# Engineering a nanobody against a DUF3553 domain

The target is a DUF3553 domain-containing protein from Pseudomonadota.

Target sequence: MAVTSRKIAPGAKPKVTRPKKVAAAPAEVEYVSPFSVGTRVTHASFGDGEIAEITKNQLAIRFDNAGSKVILDSFVTRQRS

Starting nanobody, numbered sequentially along the chain: QVQLQESGGGLVQAGGSLRLSCAASGTISSIDPMGWYRQAPGKEREFVATIDYRGIANYADSVKGRFTISRDNAKNTVYLQMNSLKPEDTAVYYCAVDRHGIIGYNDDYDYWGQGTQVTVSS

Predicted starting complex, target first:
Amino acid sequence: MAVTSRKIAPGAKPKVTRPKKVAAAPAEVEYVSPFSVGTRVTHASFGDGEIAEITKNQLAIRFDNAGSKVILDSFVTRQRS
Amino acid sequence: QVQLQESGGGLVQAGGSLRLSCAASGTISSIDPMGWYRQAPGKEREFVATIDYRGIANYADSVKGRFTISRDNAKNTVYLQMNSLKPEDTAVYYCAVDRHGIIGYNDDYDYWGQGTQVTVSS
């Protein structure tokens, strides 16, 4: 699965193999993202984009002008309005 | 400019354990995410684990429950504790760091180490 979130930019990048789902896991502390899917954000180098998927501290972002990337959530801020 | 030096690889029997270390030097920020990737002969490089400056870790499904990534921010060093090793874990293990916050399953990171060989015999 996983659409991982990776960029689907032109220029055929290899995809990392994935996965599958796991059986029920033991209880563990879970990180709660401060963002939501659909939120528009800004990255200092890649500009503005929209969050397509969230996994813990990782944001799959579809950037307007830089393709899709997975970015650590501490590297973006909400796009100003 | 960042240099990454991996260590801790070696030959181990199935079921055994190894602990990899990656020391980072140069112009590195504590906010930069660091991670481990591996490449077996004839296969593409694959993601193993990543950890951010807060200690929040992510793992590939194939290693969850067996591998633990940790980070010592004072030493700019990241560790990978590998338990219950299997022959399928045999690979060159690479440390990586990215200064733009890219966390990827591919080779998007800015800096990579030279790799350390892990060989797990049956």
């Amino acid at each position: 699965m996983a659409v991982t979130s990776r960029k689907i930019a032109p220029g055929a990048k290899p995809k990392v193999t994935r996965p599958k789902k796991v059986a029920a896991a033991p209880a563990e502390v879970e990180y709660v993202s401060p963002f939501s899917v659909g939120t528009r954000v800004t990255h200092a180098s890649f500009g503005d984009g929209e969050i397509a998927e969230i996994t813990k501290n990782q944001l799959a972002i579809r950037f307007d002008n830089a393709g899709s990337k997975v970015i650590l959530d501490s590297f973006v801020t909400r796009q100003r309005s | 400019q960042v240099q990454l030096q991996e260590s801790g690889g070696g030959l181990v029997q199935a079921g055994g354990s190894l602990r990899l270390s990656c020391a980072a030097s140069g112009t590195i920020s504590s906010i930069d995410p660091m991670g481990w990737y591996r490449q077996a002969p004839g296969k593409e490089r694959e993601f193993v684990a990543t950890i951010d400056y807060r200690g929040i870790a992510n793992y590939a499904d194939s290693v969850k429950g067996r591998f633990t990534i940790s980070r010592d921010n004072a030493k700019n060093t990241v560790y990978l504790q590998m338990n219950s090793l299997k022959p399928e874990d045999t690979a060159v293990y690479y440390c990586a760091v990215d200064r733009h916050g890219i966390i990827g399953y591919n080779d998007d990171y800015d800096y990579w180490g030279q790799g350390t060989q892990v060989t797990v015999s049956s």

The structures and effects described here are model-based predictions, and none has been tested by experiment.

## CDR3 and its CDR2 neighbours

Step 1 makes H100N+Y109G in the binder's CDR3. H100 rests against target F46 and shares a backbone hydrogen bond with target H43, while Y109 has no lasting contact. The predicted effect is stronger binding, and this variant becomes the current lead. In a shifted pose, N100 keeps both interactions, packs against target H43 and adds a hydrogen bond to target S45. Its compact amide probably suits the serine hydroxyl, although Y109G may also contribute.

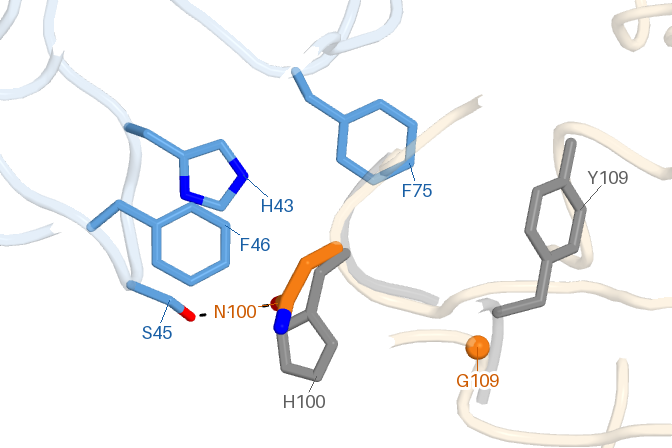
H100N+Y109G with target H43, S45, F46 and F75, showing old side chains in gray, new ones in orange and target residues in blue. Only one of the repeated predictions is pictured each time, with dashes for its possible hydrogen bonds; the discussion ignores those that don't recur across predictions.

Step 2 tries D52S+I56R+G101T. D52 hydrogen-bonds to target N57 and touches target L72, I56 lies against target Y31 and N57, and G101 pairs backbone to backbone with target L72. The variant is predicted to bind far less tightly than the current lead and is discarded. No reliable complex emerges. Threonine may crowd the backbone pairing, but either CDR2 change could also be responsible.

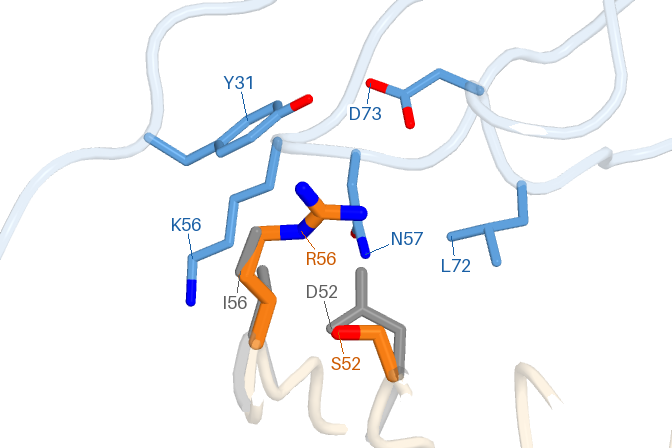
D52S+I56R overlaid on the lead's pose, with target Y31, N57 and L72.

Step 3 introduces R99K+I102M+Y105F. R99 grazes target F75, I102 contacts target F46, and Y105 has no stable partner. The changes are predicted to enhance affinity, and all three join the current lead. The pose adjusts, and M102 reaches target K69 and I71 as well as F46, while K99 and F105 gain nothing. Long, flexible methionine plausibly covers more of this target strand, though its effect is not isolated.

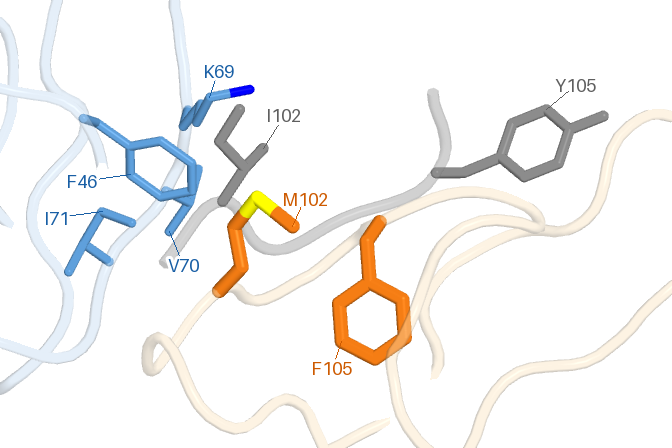
I102M+Y105F with target F46, K69, V70 and I71.

Step 4 makes I51V+N58K+G101L. I51 has no regular contact, N58 hydrogen-bonds to target N57 and leans on target Q58, and G101 pairs with target L72. Predicted binding is much worse, so the lead stands. The binder cannot be placed with confidence. As in step 2, a side chain now occupies position 101, suggesting that the backbone pairing needs glycine's small size or flexibility.

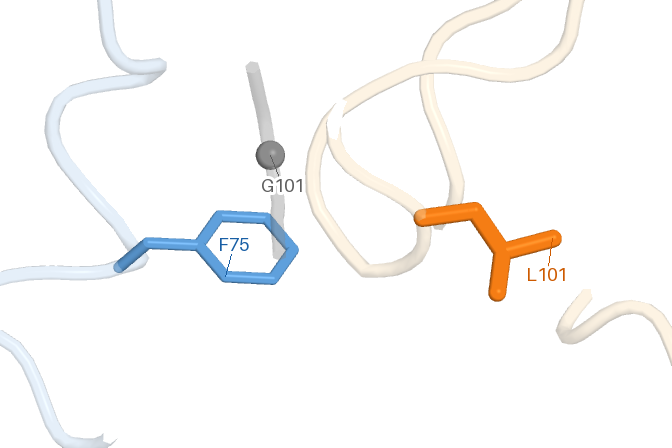
G101L overlaid on the lead's pose, with target F75.

## CDR2 against target Y31 and N57

Step 5 tests I51L+D52E+I56L. I51 lacks a target partner, D52 engages target N57 and L72, and I56 now lies across target Y31, K56 and N57. Binding is expected to weaken, and the changes are dropped. E52 and L56 keep their predecessors' partners, E52 gains a hydrogen bond to target S74, and N58 gains one to target Q58. The shifted pose also brings binder P33 onto target F75, but binder R54 stops packing against target Y31. That loss may outweigh the added hydrogen bonds, which must compete with water.

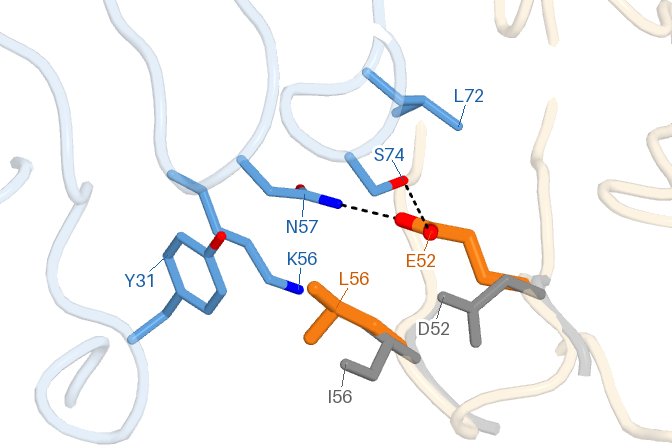
D52E+I56L in the variant's pose, with target Y31, N57, L72 and S74.

Step 6 makes T50V+I56Y. T50 brushes target Q58, and I56 spans target Y31, K56 and N57. The variant is predicted to bind much less tightly and is set aside. V50 has no lasting contact, and Y56 keeps only target Y31. As the binder moves, its D52 loses target N57 and L72, and its R54 loses the hydrogen bond to target Y31. The bulky ring may be pushing its neighbours out of place.

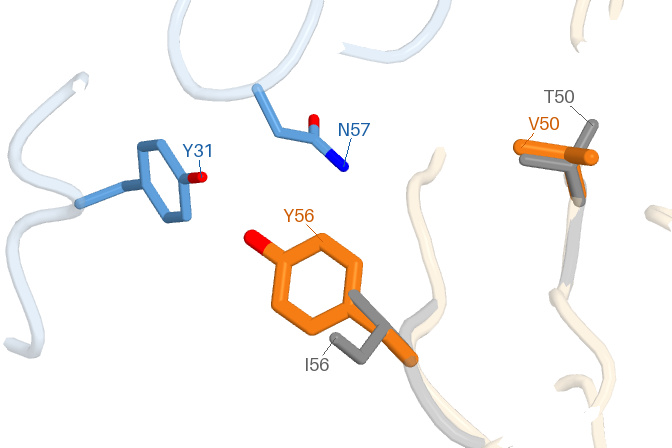
T50V+I56Y in the variant's pose, with target Y31 and N57.

## The hydrogen bonds of CDR2 and CDR3

Step 7 tries I56T+N100F+I103D. I56 contacts target Y31, K56 and N57, and N100 engages target H43, S45 and F46. I103 touches target Q58 and pairs with the backbone of target V70. The combination is computed to reduce affinity sharply, leaving the lead unchanged. There is no dependable structure to inspect. Two nonpolar contacts turn polar or charged while an amide becomes a large ring, and any of these could spoil the fit.

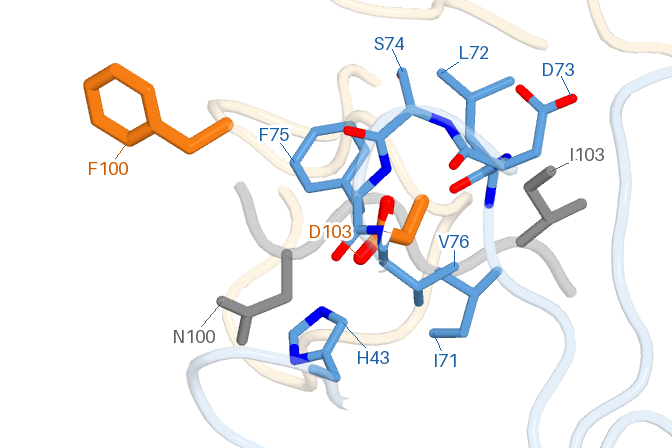
N100F+I103D overlaid on the lead's pose, with target H43, I71, L72 and F75.

Step 8 introduces R54M+G55N+N100A. R54 packs against and hydrogen-bonds to target Y31, and forms a salt bridge with target D73. G55 has no partner, and N100 bonds to target H43 and S45. Modelled binding worsens greatly, and the lead is kept. M54 retains only the packing, N55 adds nothing, and A100 loses the bond to target S45 and the packing against target H43. Binder P33 gains target F75, while D52 leaves target L72. Nonpolar side chains seem unable to replace the lost polar interactions.

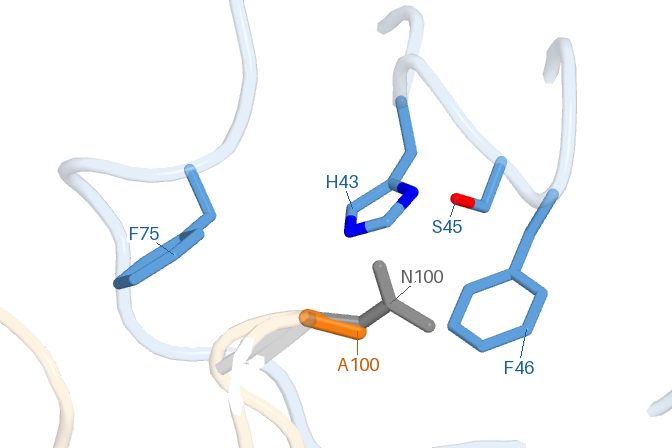
N100A with target H43, S45, F46 and F75.

Step 9 makes N58Y+N100H, restoring the original histidine. N58 contacts target N57 and Q58, and N100 contacts target H43, S45 and F46. The predicted effect is much weaker binding, so neither change is kept. Both new residues still pack, but the hydrogen bonds to target N57 and S45 disappear, suggesting that the amides matter. In the altered pose, binder P33 gains target F75, D52 loses target L72, and I56 loses target K56.

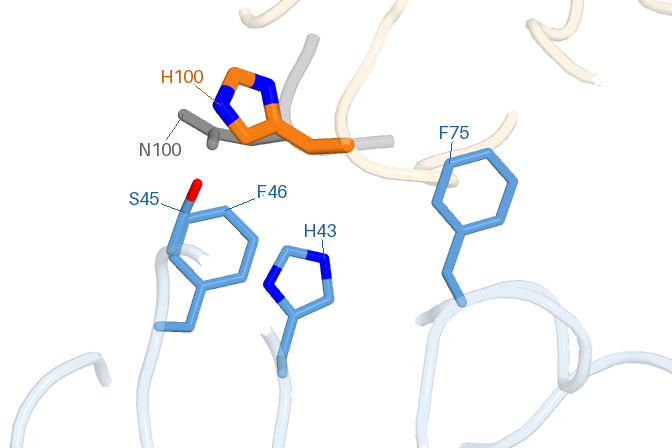
N100H in the variant's pose, with target H43, S45, F46 and F75.

Step 10 tests N58Y+I103A. Both original residues touch target Q58, with N58 also bonded to target N57 and I103 to target V70. This variant is expected to bind far less tightly and is discarded. Y58 only skims target Q58, while A103 keeps the backbone bond and touches target V70 but no longer reaches Q58. The pose moves, and binder D52 and I56 lose the same packing as in step 9, which casts suspicion on the shared N58Y.

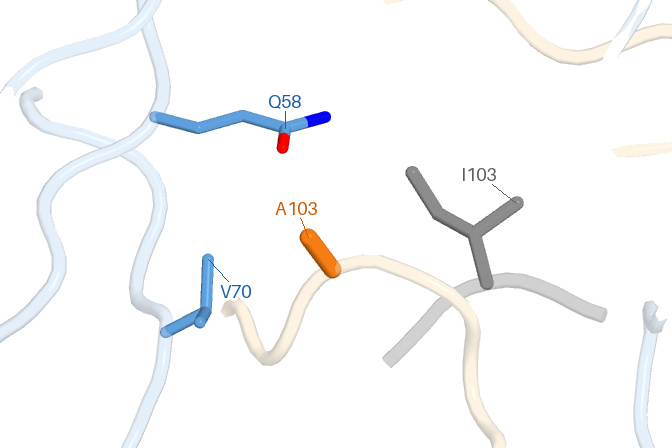
I103A in the variant's pose, with target Q58 and V70.

Step 11 tries T50G+R54E+N58A. T50 lightly touches target Q58, R54 holds target Y31 and D73, and N58 meets target N57 and Q58. The prediction classes the set as strongly affinity-reducing, and the lead stays. No trustworthy pose is found. Glutamate would probably be repelled by target D73, and alanine has no side-chain group to bond with target N57.

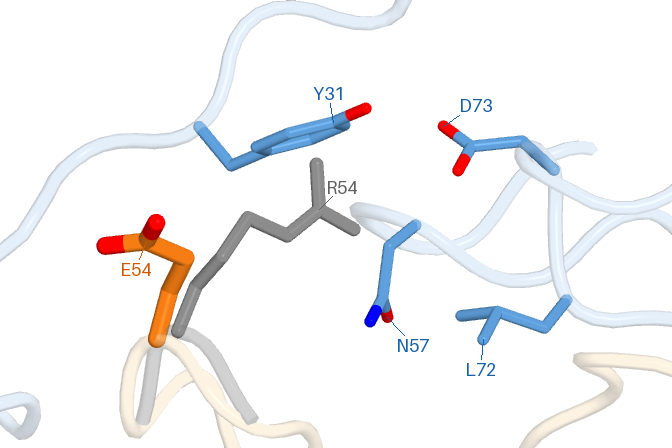
R54E overlaid on the lead's pose, with target Y31, N57, L72 and D73.

Step 12 makes G55L+G101L. G55 has no consistent contact, whereas G101 bonds to the backbone of target L72. Computed binding is far worse, so both glycines remain. The binder's placement is again uncertain. This fits crowding at position 101, although replacing G55 could separately strain the CDR2 loop.

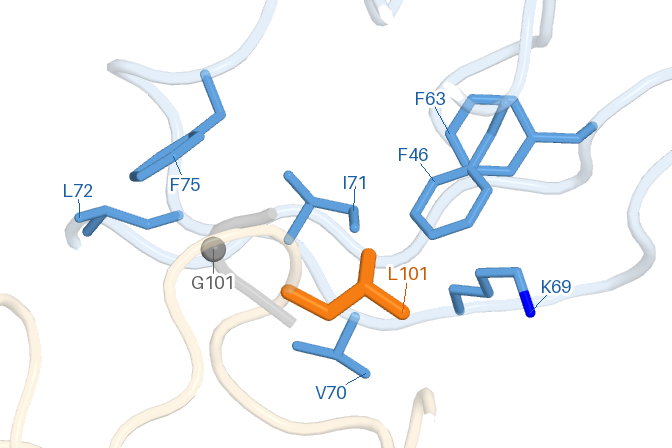
G101L overlaid on the lead's pose, with target F46, I71, L72 and F75.

Step 13 introduces R54T+A57F+N100V. R54 engages target Y31 and D73, A57 has a backbone hydrogen bond with target K56, and N100 contacts target H43, S45 and F46. Binding is expected to become much weaker, and the variant is rejected. Without a reliable pose the cause is open, but threonine cannot form the salt bridge and valine's side chain cannot hydrogen-bond to target S45.

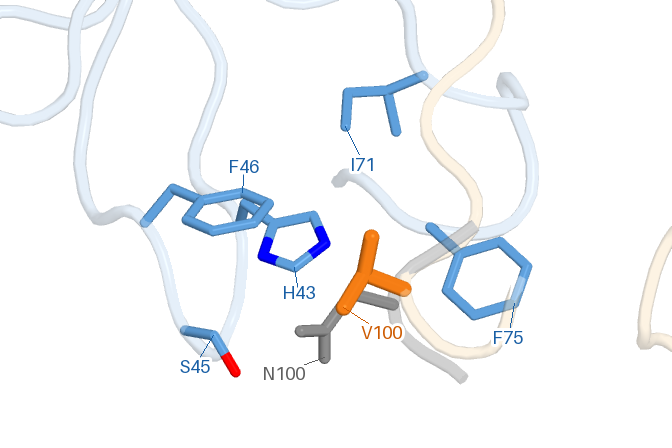
N100V overlaid on the lead's pose, with target H43, S45 and F46.

## The binder loops around target L72 and F75

Step 14 tests I31R+D107G+D110S in CDR1 and CDR3. None of the three original residues holds a stable contact in the current lead. The variant is predicted to bind far more tightly and becomes the new lead. R31 just brushes target L72 and F75, while G107 and S110 have no partners. The pose shifts so that binder P33 packs against target F75, but I56, N58 and M102 lose packing with target K56, Q58 and F46, respectively. These contacts do not explain so large a gain. A more positive net charge or an altered CDR3 shape may contribute.

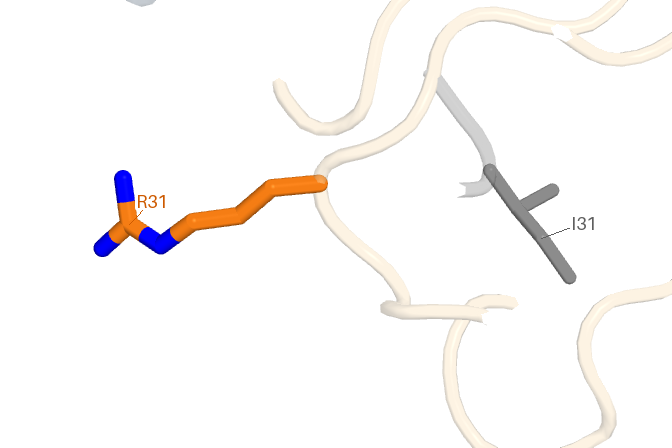
I31R in the variant's pose, with no target residue near enough to draw.

Step 15 makes Y53A+R54T+I103V. Y53 grazes target S74, R54 holds target Y31 and D73, and I103 rests on target Q58 and V70. The changes are predicted to reduce affinity greatly and are not carried forward. In the shifted pose, V103 keeps the old contacts and adds target L72. However, A53 and T54 lose touch with the target, and binder N58 loses its bond to target N57. Removing R54 is the likeliest cause, consistent with steps 8, 11 and 13.

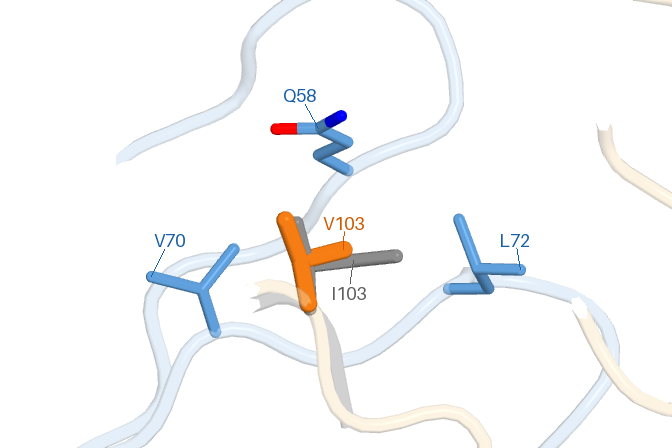
I103V with target Q58, V70 and L72.

Step 16 tries D32N+Y53T. D32 and Y53 make only glancing contact with target F75 and S74, respectively. Predicted binding worsens, and the lead holds. N32 still grazes target F75, T53 has no partner, and a pose shift brings binder I103 against target L72. The contacts give no clear reason, though the tyrosine ring might help support CDR2.

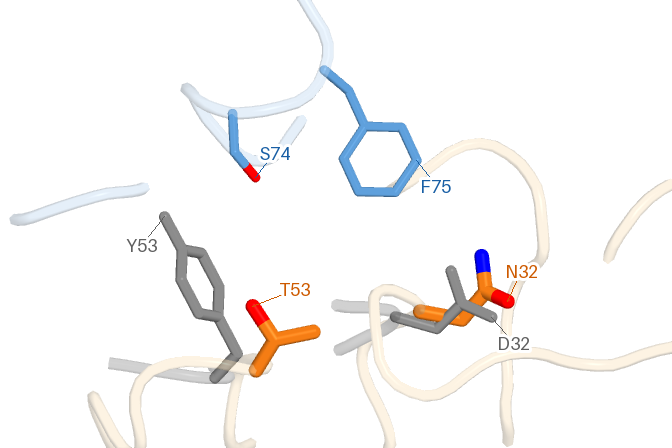
D32N+Y53T with target S74 and F75.

Step 17 introduces I56V+A57P+G101T. I56 touches target Y31 and N57, while A57 and G101 have backbone hydrogen bonds with target K56 and L72, respectively. The expected effect is much weaker binding, and the changes are dropped. As with every replacement of G101, no reliable complex is obtained. Proline may add to the problem, since it restricts the backbone and lacks an amide hydrogen.

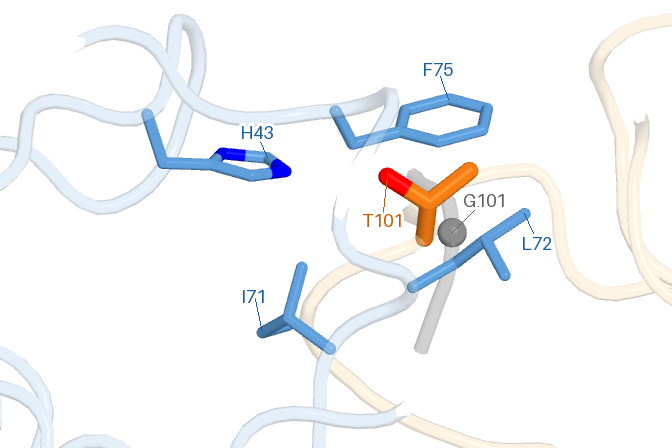
G101T overlaid on the lead's pose, with target H43, I71, L72 and F75.

## The interface as a whole

The best design is the lead from step 14, carrying I31R+R99K+H100N+I102M+Y105F+D107G+Y109G+D110S. It is predicted to bind far better than the starting nanobody, with a confidently modelled interface.

Final sequence: QVQLQESGGGLVQAGGSLRLSCAASGTISSRDPMGWYRQAPGKEREFVATIDYRGIANYADSVKGRFTISRDNAKNTVYLQMNSLKPEDTAVYYCAVDKNGMIGFNGDGSYWGQGTQVTVSS

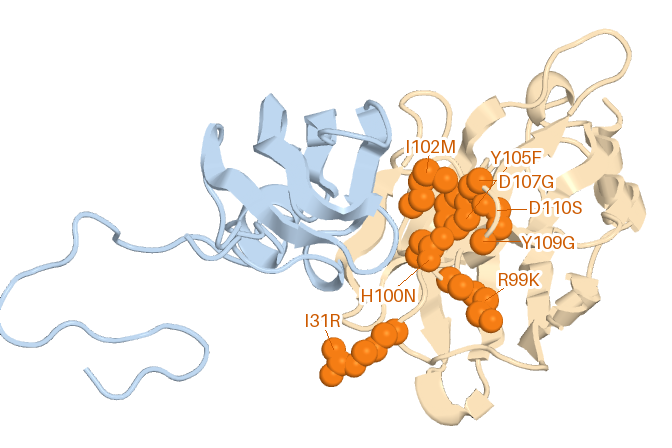
The final complex, with the target in pale blue, the binder in pale orange and side chains that differ from the start as orange spheres.

The predictions favour a CDR3 that pairs with the target's strand, with binder G101 and I103 bonded to the backbones of target L72 and V70. Around this pairing they favour a small amide at 100 for target S45, a flexible nonpolar chain at 102 for target K69 and I71, and a branched nonpolar chain at 103.

In CDR2, they favour R54 for target Y31 and D73, short polar D52 and N58 for target N57, and a moderately sized aliphatic residue at 56, beside the backbone bond between A57 and target K56. In CDR1, P33 covers target L72 and F75. Less negative charge on the surrounding binder loops may also help.

Because every step combines changes, these preferences remain inferences. The predictions argue most consistently against adding a side chain at binder position 101, replacing R54, removing the amides at 58 and 100, or putting aromatic bulk at 56 or 58.